The target is a DUF1842 domain-containing protein from Chitinophaga.

Target sequence: MLKTVHIEAPAHNGLFAVQMDIGVNQPGAPVLHISLSVCPDTRQLTGTGQLLANTRSHSFGITYLKGYCFSMPVTAAVEFPNVLIIMGVPYLAPRFSNAVPQPNMEIFLELDNAWKSGFCTYKYESDCAWYTVARVPAGFMEPRMLASVV

Starting binder: MKEGVFEFFFKVGDKILEMDNLRELFEEIKKNKDKDVIIKIRIIDKDGKPVGEATLEDIDEVEDEDIRESIEELLEFLAIIRLDFYGQ

Modelled complex:
């Protein structure tokens, strides 16, 4: 991006999609894949996420995402003006639990003016403990990392 | 600083926290969702000069319309997150 050039937000008036990979492109590093539907008029978003660990021990199921977005005023000092605050709850089949699913993921995502790349800090719960992945790249990741997940 | 456009002041009880990172502000809001808090936003121009500041209680006292609108939009968004997203 985009240094001193005027860059307008995506030319979508209404619902638009954001799909990206979050993480470093290294073996063993976690990768979070998200697919979001964003409504700029309401500043709300919904979607799904899947955490792809490059270990053989455990894969997460689909996490349902909901959240809000806010666009910071664009200035020369703000490289990632689009801020997304997202909460994830696990998908639970109706027969697995009598309780309302509790959040198992929290995502803070900062994207460039085009909504294509940025940085993300997220937290997820696994085995009754919360883990934080701090400020990793968000955007497109080469298929090599994605192909290692089945 | 870099996002020096916005500085945040978070008051809970007799503690006042200053931060320039929106993620940290959201973390403090979440930690203190059941408490009375006051959030103040200050805008710093690119030369490091403060050009406006407000809370929701005194936002109408900001004379510059562009500054007032920028602060108010963020304050209102933070209130939505606090009540609807982190709240009940």
């Amino acid at each position: 991006m985009l240094k001193t050039v005027h860059i307008e937000a995506p030319a979508h008036n209404g619902l638009f999609a954001v799909q990206m990979d979050i993480g470093v492109n290294q073996p063993g590093a976690p990768v979070l894949h998200i697919s979001l539907s964003v409504c700029p008029d309401t500043r709300q978003l919904t979607g799904t996420g899947q955490l792809l660990a490059n270990t053989r021990s455990h894969s997460f199921g689909i996490t349902y995402l909901k959240g809000y977005c806010f666009s910071m005023p664009v200035t020369a000092a703000v490289e990632f003006p689009n801020v997304l605050i997202i909460m994830g709850v696990p998908y639970l089949a109706p027969r697995f639990s009598n309780a309302v699913p509790q959040p198992n993921m929290e995502i803070f995502l900062e994207l460039d003016n085009a909504w294509k790349s940025g940085f993300c800090t997220y937290k997820y719960e696994s085995d009754c403990a919360w883990y934080t992945v701090a400020r990793v790249p968000a955007g497109f990741m080469e298929p090599r990392m994605l192909a290692s997940v089945v | 600083m870099k996002e020096g456009v916005f500085e945040f002041f978070f008051k809970v009880g007799d503690k006042i926290l200053e931060m320039d990172n929106l993620r940290e502000l959201f973390e403090e809001i979440k930690k203190n969702k059941d408490k009375d808090v006051i959030i103040k936003i200050r805008i710093i121009d690119k030369d490091g000069k403060p050009v406006g500041e407000a809370t929701l209680e005194d936002i109408d006292e900001v004379e510059d319309e562009d500054i007032r609108e920028s602060i108010e939009e963020l304050l209102e968004f933070l209130a939505i997150i606090r009540l609807d997203f982190y709240g009940q």

Nothing here was measured: all structures and outcomes are computed predictions.

## Trial 1: R23K and F85K

Problem: How do the binder mutations R23K and F85K fare together?

Solution: Predicted affinity decreases sharply, so neither is kept. Lys23 still meets target Phe108 and Thr121. Binder Phe85 lay across target Lys66, Gly67, Tyr68, Ile85, Ile86 and Met87, whereas Lys85 only grazes Met87, and the binder shifts. Losing that largely nonpolar contact is the likelier cause.

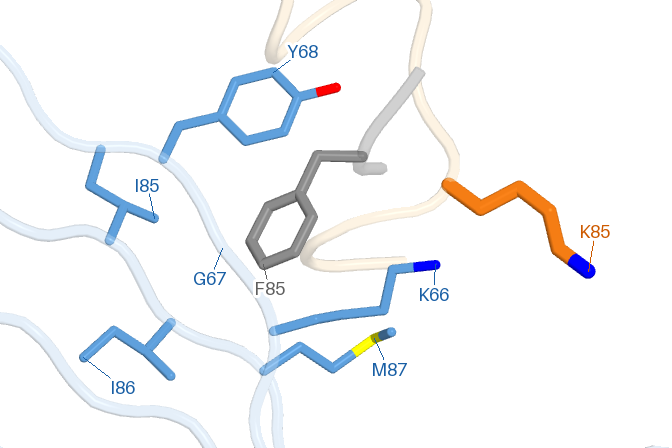
F85K near target Tyr68, Ile85 and Met87, with the old side chain gray, the new one orange and target residues blue. Each close-up shows one of several predicted models, with close polar atoms joined by dashes; a bond that most other predictions lack is treated as absent in the text.

## Trial 2: L74Y

Problem: What does L74Y do in the binder's second helix?

Solution: The design ranks far lower, and Leu74 stays. Leucine touches target Phe70, while tyrosine also reaches Met72 and Pro73. More contact is no gain here, perhaps because the ring is too bulky.

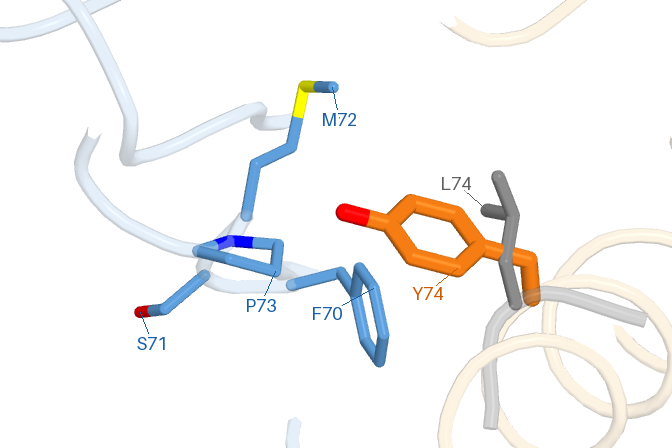
L74Y beside target Phe70, Met72 and Pro73.

## Trial 3: F85I

Problem: Can isoleucine stand in for phenylalanine, as F85I?

Solution: The modelled interaction gets weaker, so Phe85 remains. Isoleucine retains only target Tyr68 and Met87, and the binder moves, with its Asp84 now hydrogen bonding to Tyr68. A branched chain seems a poor substitute for a broad ring.

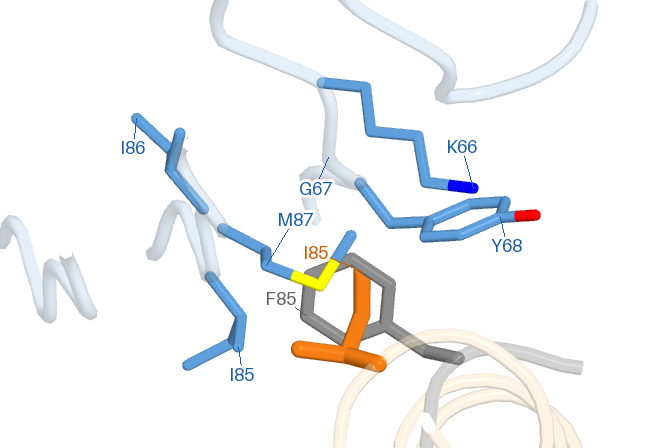
F85I with target Tyr68, Ile85 and Met87.

## Trial 4: L22E and R23H

Problem: What follows from L22E and R23H in the first helix?

Solution: The pair is expected to hurt and is dropped. His23 preserves the contacts with target Phe108 and Thr121. Binder Leu22 touched target Val83, but Glu22 meets Met72 instead. A charge on this nonpolar surface may be costly, though either mutation could be responsible.

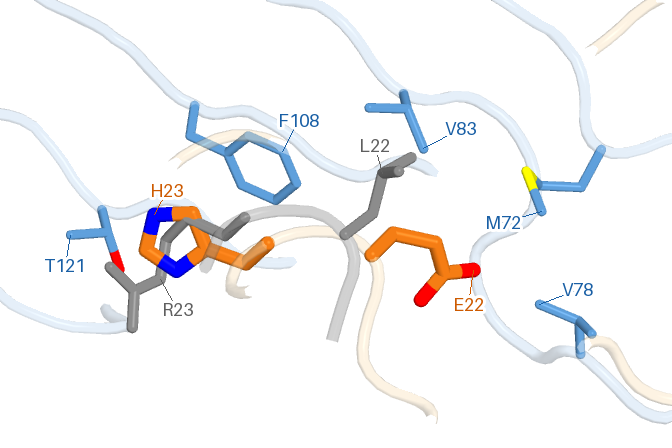
L22E and R23H near target Met72, Val83, Phe108 and Thr121.

## Trial 5: L74I and F77Y

Problem: How does the second helix take L74I with F77Y?

Solution: The design is predicted to bind more weakly, and both are discarded. Ile74 still touches target Phe70. Binder Phe77 lay along target Tyr68, Cys69 and Phe70; Tyr77 keeps only Phe70 of these, meeting Arg43 and hydrogen bonding to the Thr42 backbone. That bond may not repay the lost packing.

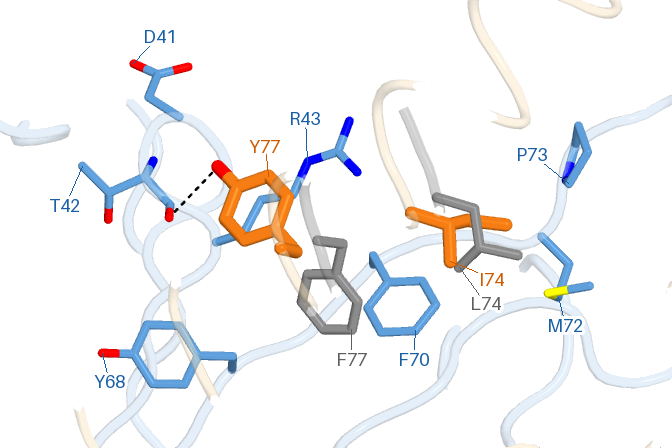
L74I and F77Y near target Thr42, Arg43, Tyr68 and Phe70.

## Trial 6: E73Y

Problem: What happens when E73Y swaps an acid for a ring?

Solution: Predicted affinity decreases, so Glu73 stays. Glutamate forms a salt bridge with target Arg43 and touches Phe70. Tyrosine contacts both but cannot pair charges, which may explain the decline.

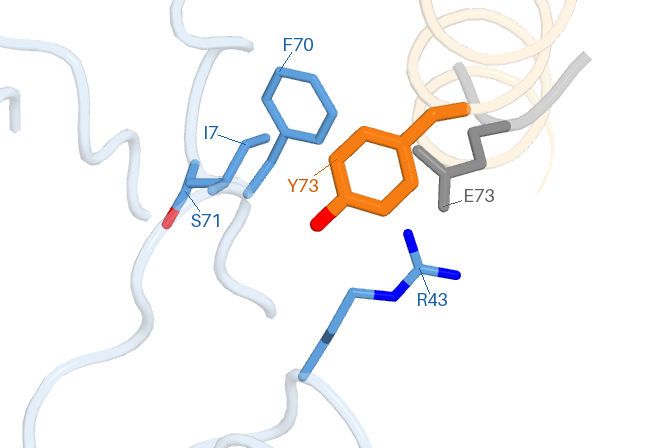
E73Y with target Arg43 and Phe70.

## Trial 7: L74A

Problem: What is the effect of trimming leucine with L74A?

Solution: The modelled interaction gets much weaker, and the mutation is dropped. Alanine still reaches target Phe70 but presumably covers less of it, and binder Phe85 loses target Lys66. Taken with L74Y, this suggests a site particular about size.

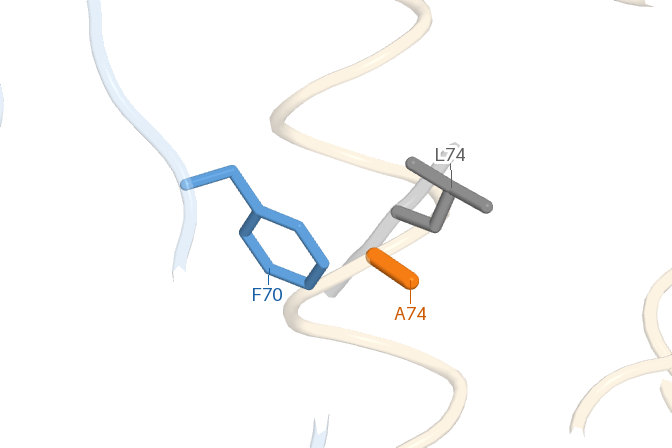
L74A against target Phe70.

## Trial 8: F85A

Problem: How does the binder respond to F85A?

Solution: It ranks lower, so Phe85 is retained. Alanine makes no lasting contact with the target, leaving the patch around target Tyr68, Ile85 and Met87 without the ring that covered it.

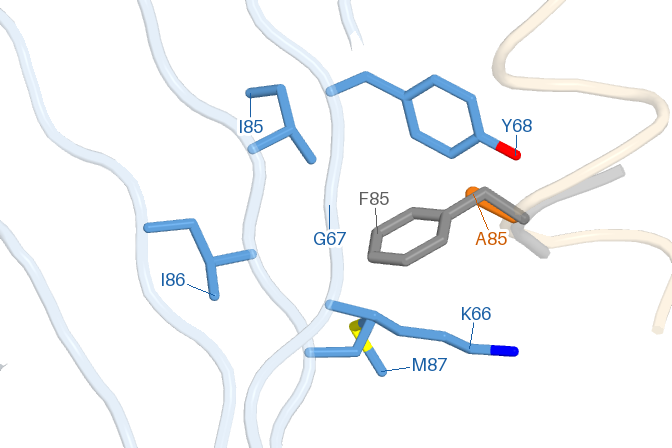
F85A opposite target Tyr68, Ile85 and Met87.

## Trial 9: V5G

Problem: What does V5G do in the binder's first strand?

Solution: It is expected to hurt and is not kept. Valine had no stable target contact, while glycine gains a backbone hydrogen bond with target Ala76. The contacts do not explain the loss; glycine may loosen the strand.

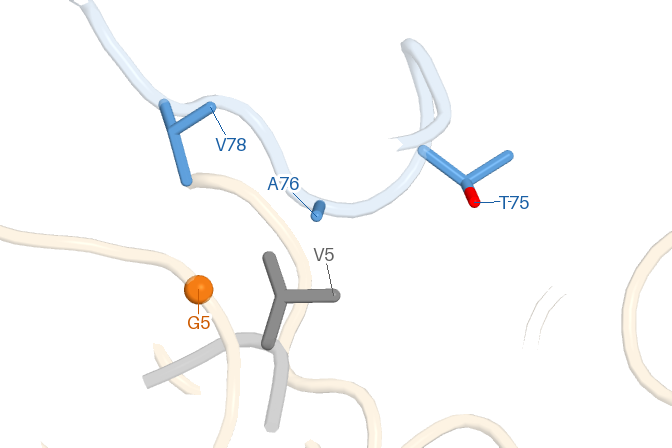
V5G near target Thr75, Ala76 and Val78.

## Trial 10: K2L and F77M

Problem: What comes of combining K2L with F77M?

Solution: Predicted affinity is about unchanged, and neither is adopted. Binder position 2 stays clear of the target. Met77 holds target Tyr68 and Phe70, trading Cys69 for Arg43 as the binder shifts. A flexible nonpolar chain can apparently do much of the ring's job.

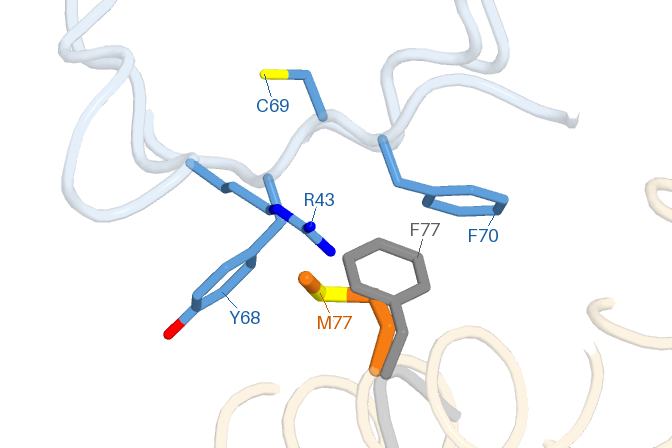
F77M with target Arg43, Tyr68, Cys69 and Phe70.

## Trial 11: F6R and E73R

Problem: How do two arginines, F6R and E73R, affect the design?

Solution: It is predicted to bind far more weakly, so both are rejected. Arg6 loses phenylalanine's contacts with target Met72 and Pro73. Arg73 still touches target Phe70 but gives up the salt bridge to Arg43, and the binder repositions. Either loss could matter.

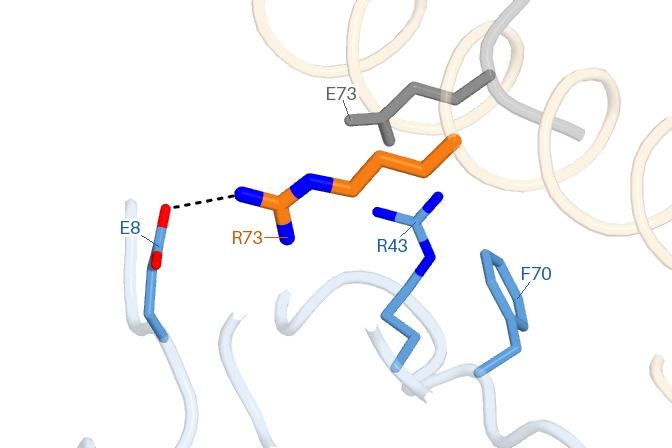
E73R near target Arg43 and Phe70.

## Trial 12: E73I

Problem: Does a nonpolar residue, E73I, suit this position?

Solution: The design ranks far lower, and Glu73 remains. Isoleucine keeps target Phe70 but loses Arg43, and the binder moves. Every replacement tried here removes the negative charge, which may account for their shared direction.

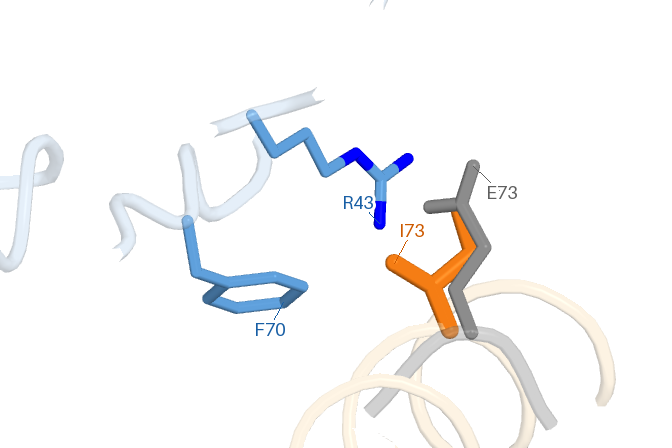
E73I beside target Arg43 and Phe70.

## Trial 13: K2R and F85L

Problem: What do K2R and F85L do together?

Solution: The modelled interaction gets weaker, and neither carries forward. Binder position 2 again has no steady target contact. Leu85 keeps target Tyr68, Ile85 and Met87 but loses Lys66, Gly67 and Ile86, consistent with this patch preferring a wide ring.

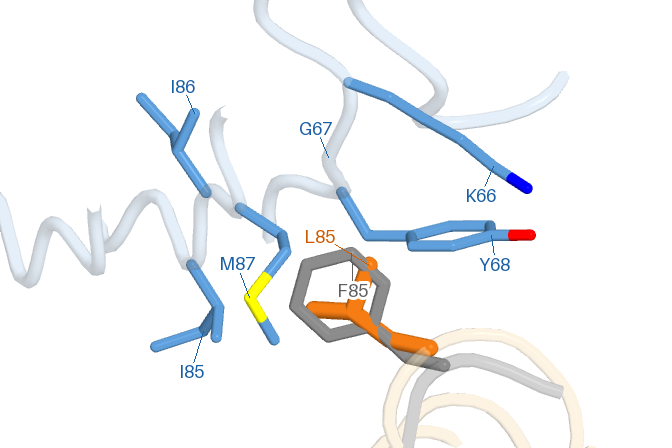
F85L with target Lys66, Tyr68, Ile85 and Met87.

## Trial 14: R23Y and E69K

Problem: What results from R23Y alongside E69K?

Solution: Predicted affinity increases, making this the best design so far. Like arginine, Tyr23 contacts target Phe108 and Thr121, and its ring may fit the aromatic Phe108 better. Binder position 69 has no lasting target contact before or after, but binder Glu73 loses its salt bridge to target Arg43. This trial alone cannot assign credit.

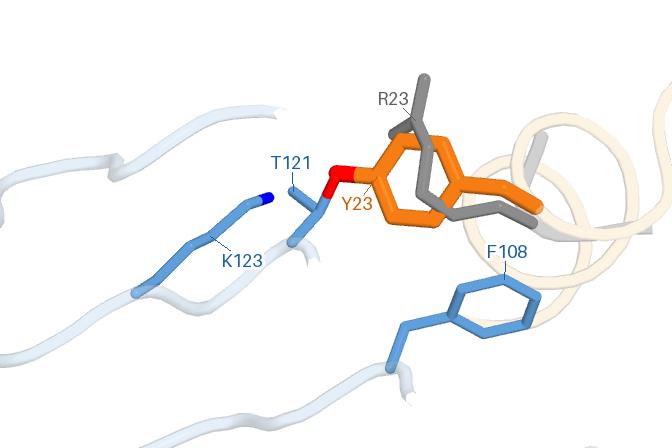
R23Y near target Phe108, Thr121 and Lys123.

## Trial 15: M1G

Problem: Does M1G, at the start of the binder, matter?

Solution: The design ranks about the same, and Met1 stays. Neither residue engages the target steadily, so the interface has little to gain or lose.

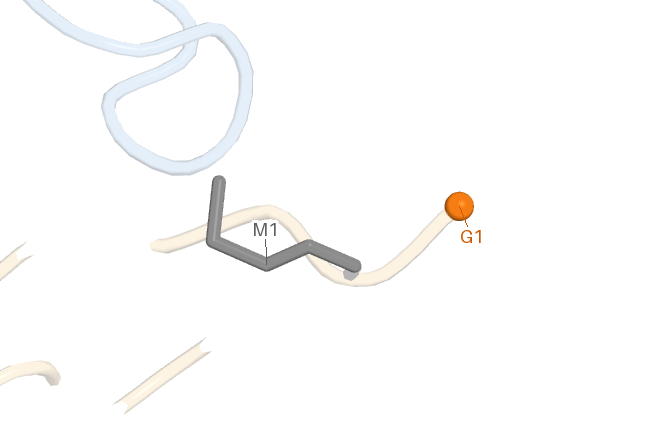
M1G, with the old binder overlaid on the new pose and no target residue near enough to draw.

## Trial 16: Y23V

Problem: How does the smaller side chain of Y23V fare?

Solution: It is expected to hurt greatly, so Tyr23 stays. Valine touches target Phe108 but loses Thr121, and the binder shifts. It is probably too short to span both.

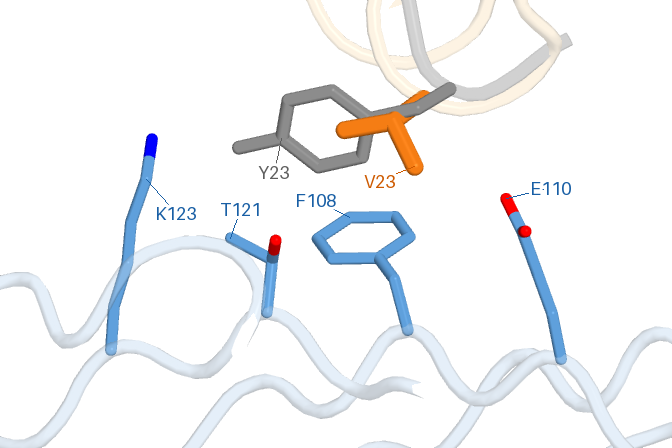
Y23V with target Phe108 and Thr121.

## Trial 17: Y23R

Problem: What if Y23R restores arginine while Lys69 remains?

Solution: Predicted affinity decreases steeply, and the reversal is dropped. Arg23 now contacts target Phe108 without Thr121, and the returning salt bridge from binder Glu73 to target Arg43 does not compensate. This points to tyrosine, rather than E69K, as the source of the gain in trial 14.

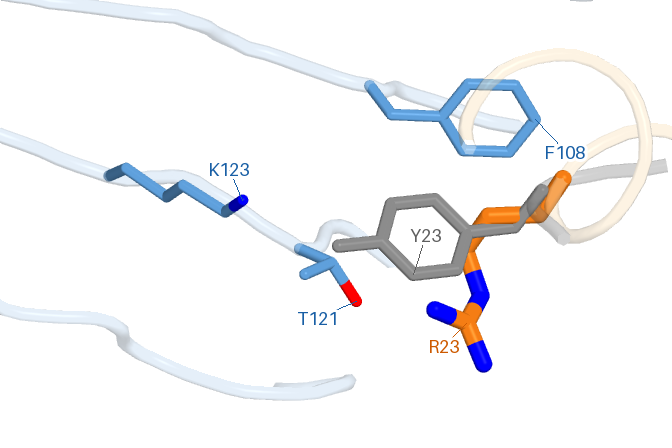
Y23R near target Phe108 and Thr121.

## Trial 18: G4R

Problem: What does G4R do in the binder's opening loop?

Solution: The binder is predicted to bind more tightly and becomes the best design so far. Glycine only brushed target Ala77. Arg4 rests against target Thr75 and forms backbone-to-backbone hydrogen bonds with Thr75 and Ala77. The benefit may come from a better-set backbone rather than charge, and it holds even though binder Leu22 loses target Val83.

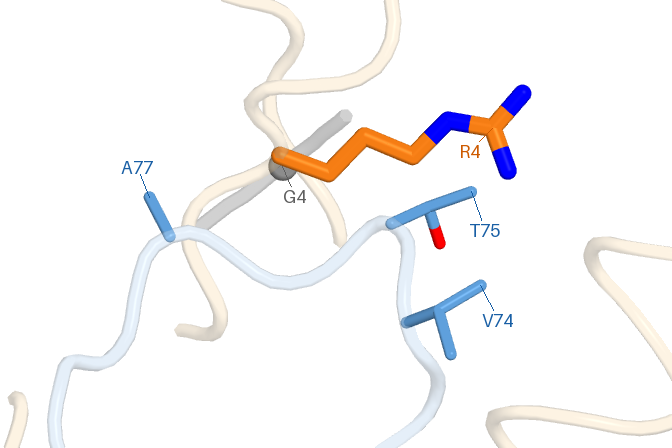
G4R alongside target Val74, Thr75 and Ala77.

## Trial 19: L74A

Problem: How does L74A fare with Arg4, Tyr23 and Lys69 present?

Solution: Again the modelled interaction gets much weaker, and Leu74 stays. Alanine still touches target Phe70, but binder Arg4 loses its backbone hydrogen bonds and binder Phe6 loses target Ala76. Leucine may help seat those neighboring parts of the interface.

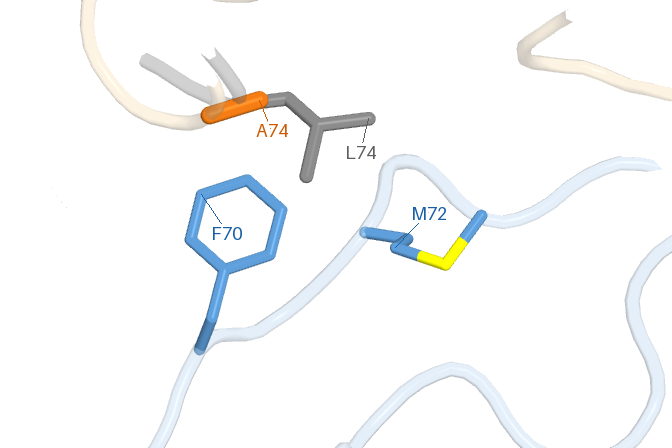
L74A near target Phe70 and Met72.

## The final design

The best design overall comes from trial 18 and carries G4R, R23Y and E69K. It ranks far higher than the start, with a confidently predicted interface.

Final binder: MKERVFEFFFKVGDKILEMDNLYELFEEIKKNKDKDVIIKIRIIDKDGKPVGEATLEDIDEVEDEDIRKSIEELLEFLAIIRLDFYGQ

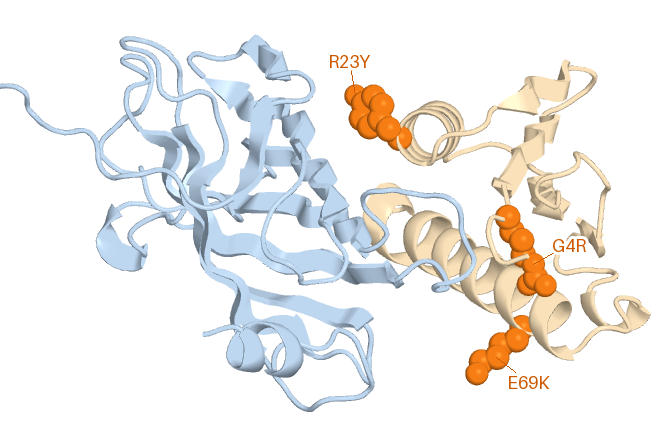
The final complex, with the target pale blue, the binder pale orange and the changed side chains as orange spheres.

## What this target wants

The predictions favor nonpolar side chains fitted to the target's strands. On the binder's second helix, that means Phe85 over target Tyr68, Ile85 and Met87, Leu74 against Phe70, and phenylalanine, or perhaps methionine, at position 77 along Tyr68 and Phe70. Binder Ile80 and Ile81 also contact target Tyr68, but were not varied.

On the first helix, they favor Tyr23 spanning target Phe108 and Thr121. Nearby, binder Phe26 covers target Ile85 and Phe108, while binder Glu27 and Lys30 pair with target Lys123 and Glu106, respectively; these three are also untested. At the target's loop, the favored design has Arg4 bonding through its backbone to Thr75 and Ala77, and Phe6 against Met72, Pro73 and Ala76.

The predictions argue against shrinking binder position 85, putting alanine or tyrosine at 74, valine or arginine at 23, or glycine at 5. They also discourage replacing Glu73, although its salt bridge is absent from the final model. Extra contacts alone are no guarantee of higher predicted affinity.